A lone tryptophan, followed directly by a phenylalanine, stood among the charged and polar residues of one helix in the target, an HPt domain-containing protein from unclassified Desulfobacteraceae.

The target sequence was: MNLRKLSKNLGLEEEEYLELFELFVESSMEDLNKLWFAIDIASTEKVARIAHSLKGASLNLGLNEFEEIAKAIAKTARNGQLEKTAQLAKTLQEKLDNAVGC

The starting binder, a 117-residue nanobody, was: QVQLVESGGGLVQAGGSLRLSCAASGIIFSEYYMAWYRQDPGKQRALVARIFTQGLTVYDDSVKGRFTISRDNAKNTVHLQMNSLKPEDTAVYYCNAMRYPLSGDYWGQGTQVTVSS

Modelled complex:
Amino acid sequence: MNLRKLSKNLGLEEEEYLELFELFVESSMEDLNKLWFAIDIASTEKVARIAHSLKGASLNLGLNEFEEIAKAIAKTARNGQLEKTAQLAKTLQEKLDNAVGC
Amino acid sequence: QVQLVESGGGLVQAGGSLRLSCAASGIIFSEYYMAWYRQDPGKQRALVARIFTQGLTVYDDSVKGRFTISRDNAKNTVHLQMNSLKPEDTAVYYCNAMRYPLSGDYWGQGTQVTVSS
């Protein structure tokens, strides 16, 4: 993650951006848990709603990788491709875990 | 008291197969997502495969097409069929059980898989 570039693009101090990013990671981990449950019960509507929220939050912080994964989760769920949706959820989890390590 | 007990690990030649088993007790097994994780020395545990309560599965890219996770709710067991084994598959494999929205998850003690070239 390029903290200096991301914070500058939003007109924020690096510390201010980091606070928002930490809230994003926490909220996204909670949403990921809900996403796994929604996939398990095959609720494409709940999957799409959770993915839409993740997409919006990612966009607001300029986090393009997270935004693209969230968009793909929503698309595959709407198409009834829940196995692919689950694989994308695993990818999202891996990226969130790596982001905590930053 | 929850117990997850792994078995079926061991030493095998590259290209060979192993079948890992995990027997669960002390949980309502049909309500749990079951998974296999692996751990390399000095690293975090990494997801290898997960099977959901309705039978949906997720695999790490490195094992797709070679490993198959399955569950038997009548016997409270989860299995990992490991085919076309490679030296890179050498690790300690752990059984994992998780249920949303419970806090925390359960782990077995691990079983060693060693693949020689």

Every structure and outcome here was computed by prediction, and none was measured in an assay. Residues are numbered sequentially along each chain, not by an antibody scheme. In each round a script mutated the incumbent, the best design so far.

The first round tried L56R in the binder's CDR2, and the predicted binding verdict was unfavorable. A hydrophobic side chain became a charged one, but neither the starting design nor the variant could be placed reliably on the target, so no contact explained the loss.

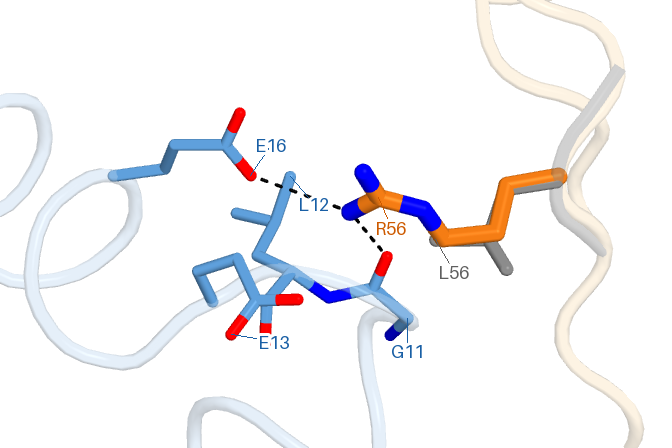
L56R near target Leu12, Glu13 and Glu16, with the old binder laid onto the new pose, the old side chain gray, the new one orange and target residues blue. The close-ups each come from a single predicted structure, whose polar contacts are dashed; the text follows the consensus of the predictions, so the two can differ.

Modeling suggested that Y59H/Y100V loosened binding relative to the incumbent. Tyrosines in CDR2 and CDR3 were replaced together and the pose stayed uncertain, so neither mutation could be singled out.

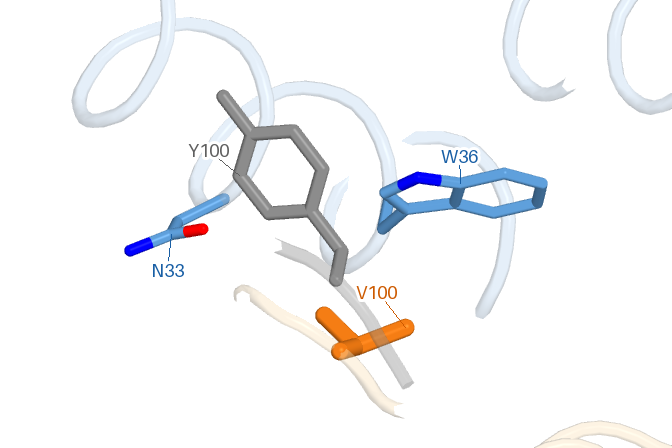
Y100V near target Asn33 and Trp36, with the old binder laid onto the new pose.

The computed effect of T53Y was to weaken binding. A large aromatic ring replaced a small CDR2 side chain, again without a dependable pose to interpret.

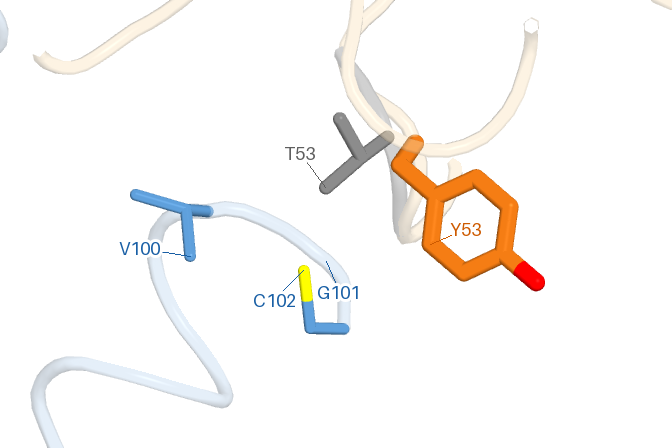
T53Y near target Val100, Gly101 and Cys102, with the old binder overlaid on the new pose.

Set against the incumbent, T53K/V58N was predicted to bind more weakly. These CDR2 mutations added a charge and an amide but left the docking unresolved, and the starting design remained in place.

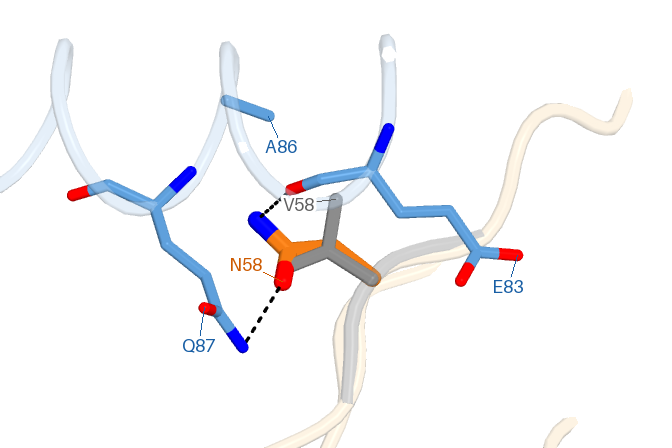
V58N near target Glu83, Ala86 and Gln87, with the old binder overlaid on the new pose.

With Y100D in CDR3, the modeled hold on the target was far firmer, and the variant became the incumbent. The binder now had a defined pose, with its Asp100 against target Phe37. No salt bridge appeared for the aspartate, so the gain may have come from shedding the bulky ring or from altering the loop's shape.

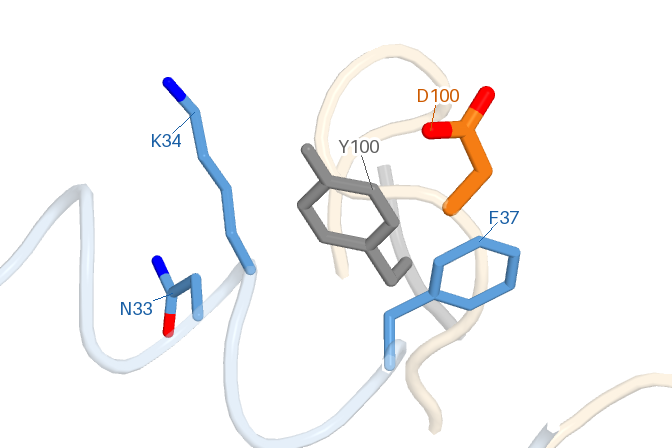
Y100D with target Asn33, Lys34 and Phe37.

The Y33M/V58I variant was predicted to be the stronger binder, and both mutations were kept. In CDR1, Tyr33 had lain against target Trp36, Phe37 and Asp40 and hydrogen-bonded to the Phe37 backbone, whereas Met33 touched only Trp36 and Asp40. In CDR2, Ile58 retained valine's contacts with target Trp36 and Ala86 but lost Gln87. Binder Met98 also shifted from target Asn33 to Trp36. A better hydrophobic fit around the tryptophan was a plausible cause, though neither mutation was tested alone.

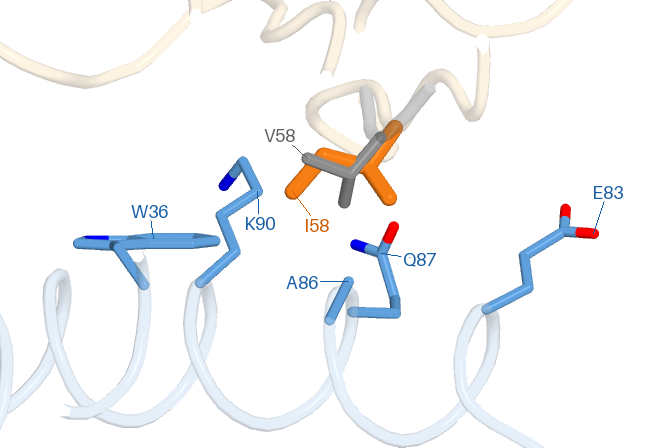
V58I with target Trp36, Ala86, Gln87 and their neighbors.

For R50H/D100M, the computed verdict was unfavorable, and the pair was dropped. His50 in CDR2 still met target Trp36, Met100 still met target Phe37, and binder Gln54 gained a hydrogen bond to the backbone of target Asp40. These contacts did not account for the loss, which could have come from either mutation.

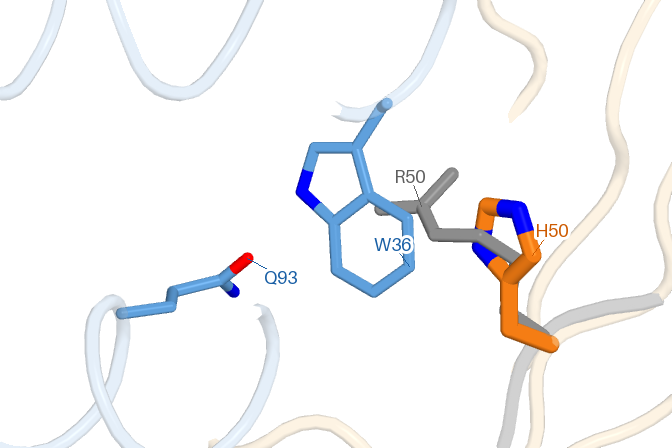
R50H with target Trp36 and Gln93.

The modeled complex suggested that T53R loosened binding greatly. Binder Thr53 had rested against target Asp40 and hydrogen-bonded to it through both backbone and side chain. Arginine kept the packing and backbone bond but exchanged the hydroxyl's bond for a salt bridge. Opposite charge was apparently a poor substitute for a short, well-placed donor.

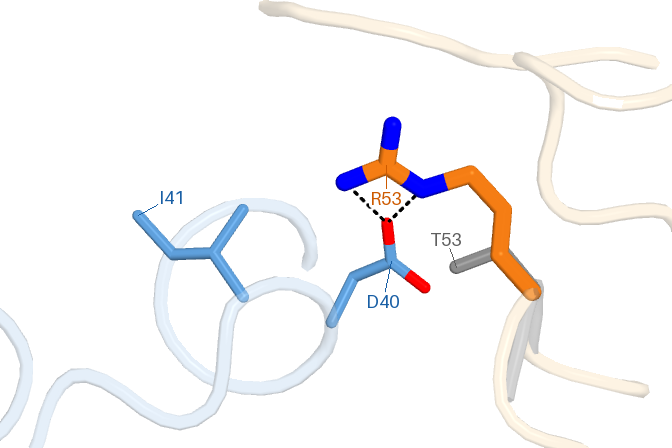
T53R with target Asp40 and Ile41.

Y59F left predicted binding about as it was and was not adopted. Binder Tyr59 had bonded to target Gln87 through its backbone, while phenylalanine only grazed Gln87 and Lys90, and binder Met33 picked up target Phe37. The tyrosine hydroxyl seemed to contribute little.

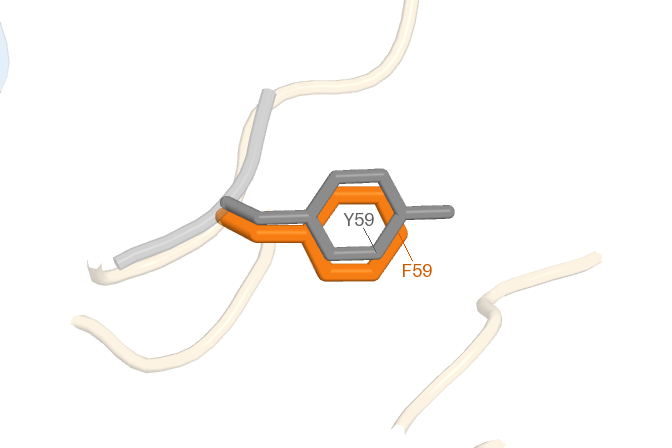
Y59F, with no target residue near enough to be drawn.

Compared with the incumbent, T53V was expected to bind far more weakly. Valine is close to threonine in size, and it preserved the packing and backbone bond with target Asp40, but it had no hydroxyl to offer the carboxylate. Target Phe37 also lost contact with binder Asp100 and gained it with Met33. The missing hydrogen bond was the likeliest explanation, and Thr53 stayed.

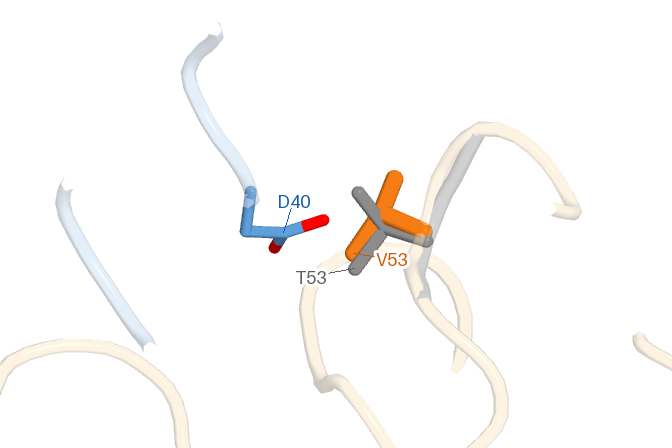
T53V with target Asp40.

The L56V variant's computed hold was looser than the incumbent's. Both leucine and valine leaned on target Glu83, and binder Met33 gained target Phe37, so no lost contact marked the difference. The shorter, branched side chain may simply have filled the space less well.

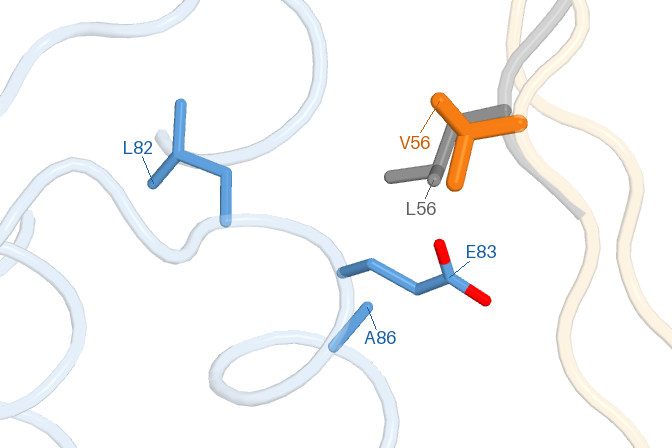
L56V with target Leu82, Glu83 and Ala86.

L56M gave what was predicted to be the stronger binder and was carried forward. Methionine kept the contact with target Glu83 and also reached Leu82. Its longer, flexible chain probably found hydrophobic surface that leucine and valine had missed.

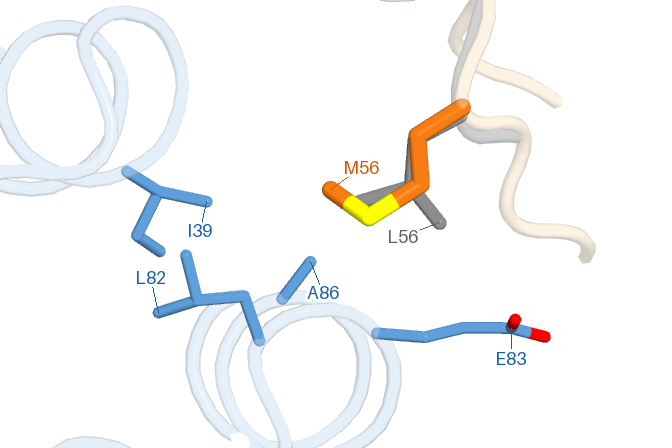
L56M with target Ile39, Leu82, Glu83 and Ala86.

On M56H, the predicted verdict was strongly unfavorable, and Met56 remained. Histidine gave up target Leu82 and Glu83 and found no lasting partner. Binder Tyr37, in the framework, lost its hydrogen bond to target Gln93, although Met33 gained target Phe37. A rigid, polar ring appeared ill suited to the patch that methionine had covered.

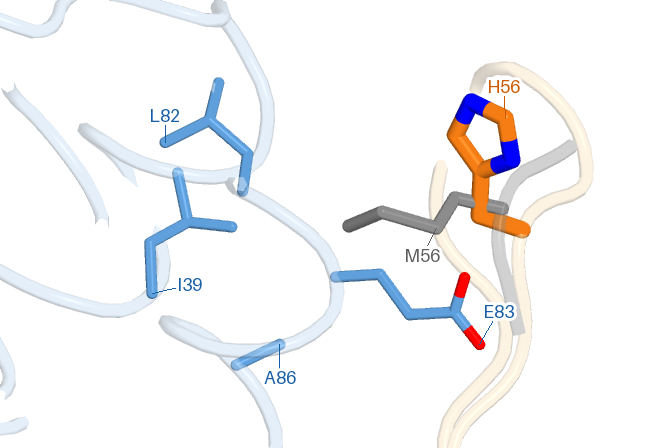
M56H with target Ile39, Leu82, Glu83 and Ala86.

According to the model, R99S in CDR3 did not appreciably change binding, so the incumbent stood. Arginine and serine alike only brushed target Phe37, which suggested that length and charge counted for little here.

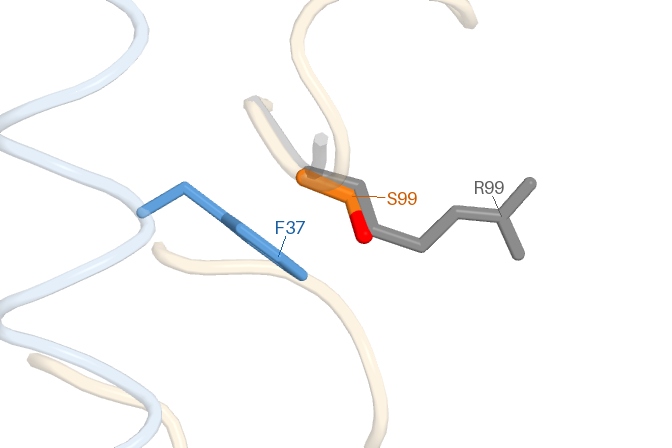
R99S with target Phe37.

What R50Y did to predicted binding was weaken it sharply. Tyrosine lay against target Trp36 as arginine had, while binder Met33 and Met98 added target Phe37 and Asn33, respectively. The contacts left the loss unexplained. Arginine's flexibility, or a cation–π attraction to the indole, might have mattered, which would also fit the earlier variant containing His50.

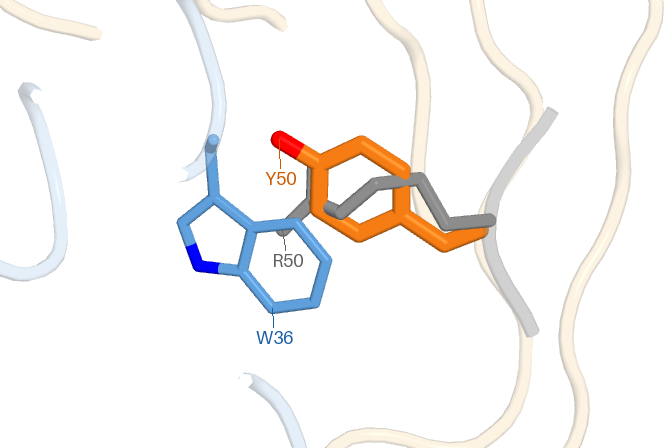
R50Y with target Trp36.

The R99K variant and the incumbent were computed to bind about the same, and Arg99 was retained. Lysine conserved the charge and the glancing contact with target Phe37, as befitted a position at the rim of the interface.

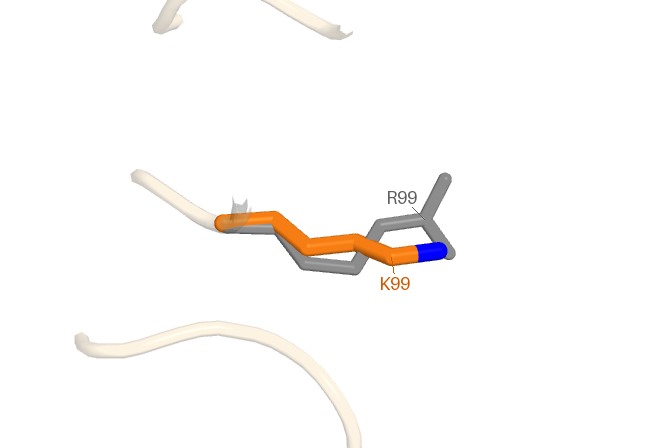
R99K, with no target residue near enough to be drawn.

With T53S, the modeled hold was neither noticeably firmer nor looser, and threonine was kept. Serine lost the packing against target Asp40 but preserved the backbone and side-chain hydrogen bonds. Taken with valine and arginine, this pointed to the hydroxyl as the useful feature and the methyl group as dispensable.

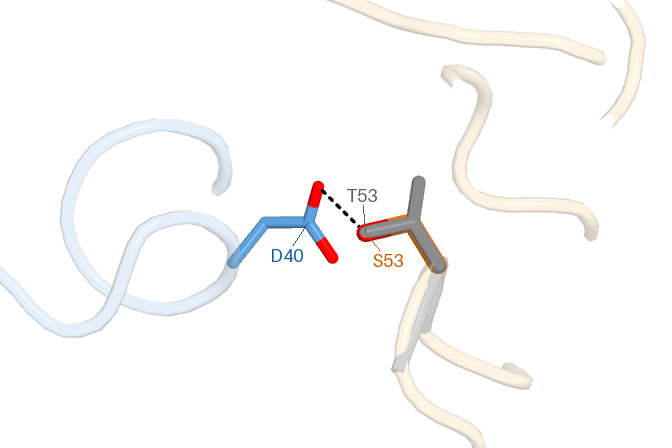
T53S with target Asp40.

The best design overall carried Y33M/L56M/V58I/Y100D. It had a confidently modeled interface and was predicted to bind far better than the start.

Its sequence was: QVQLVESGGGLVQAGGSLRLSCAASGIIFSEYMMAWYRQDPGKQRALVARIFTQGMTIYDDSVKGRFTISRDNAKNTVHLQMNSLKPEDTAVYYCNAMRDPLSGDYWGQGTQVTVSS

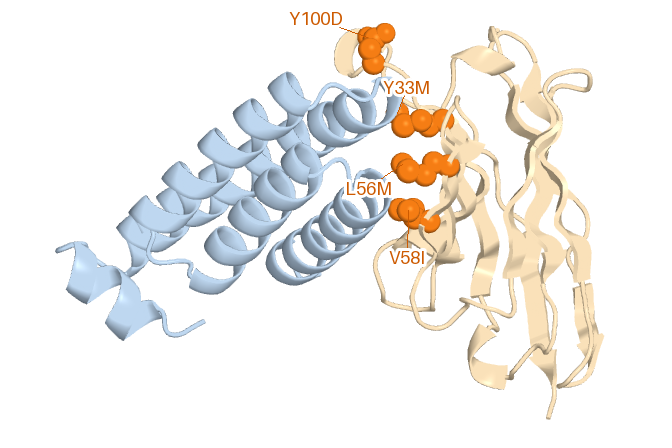
The whole final complex, with the target pale blue, the binder pale orange and the side chains that differ from the start as orange spheres.

The predictions favored a binder that surrounded target Trp36, here with Met33, Leu47, Arg50, Phe52, Ile58 and Met98, all hydrophobic except the arginine. Binder Phe52 also spanned target Ile39, Asp40 and Ala86. In CDR3, Asp100 met target Phe37 and Pro101 covered Lys34 and Phe37. Polar links ran from binder Tyr37 to target Gln93, from the Tyr59 backbone to target Gln87, and from Asp60 to target Lys90, a salt bridge formed despite the like charge of nearby Glu94.

Among the binder positions varied, the clearest predicted preferences were for aspartate over tyrosine at 100, a small hydroxyl-bearing residue at 53 to bond with target Asp40, and a long, flexible, nonpolar one at 56 to reach target Leu82. Position 99 tolerated serine or lysine, and 59 tolerated phenylalanine. The predictions argued against removing the hydroxyl at 53, even in return for a salt bridge, against a shorter or polar side chain at 56, and against trading Arg50 for tyrosine.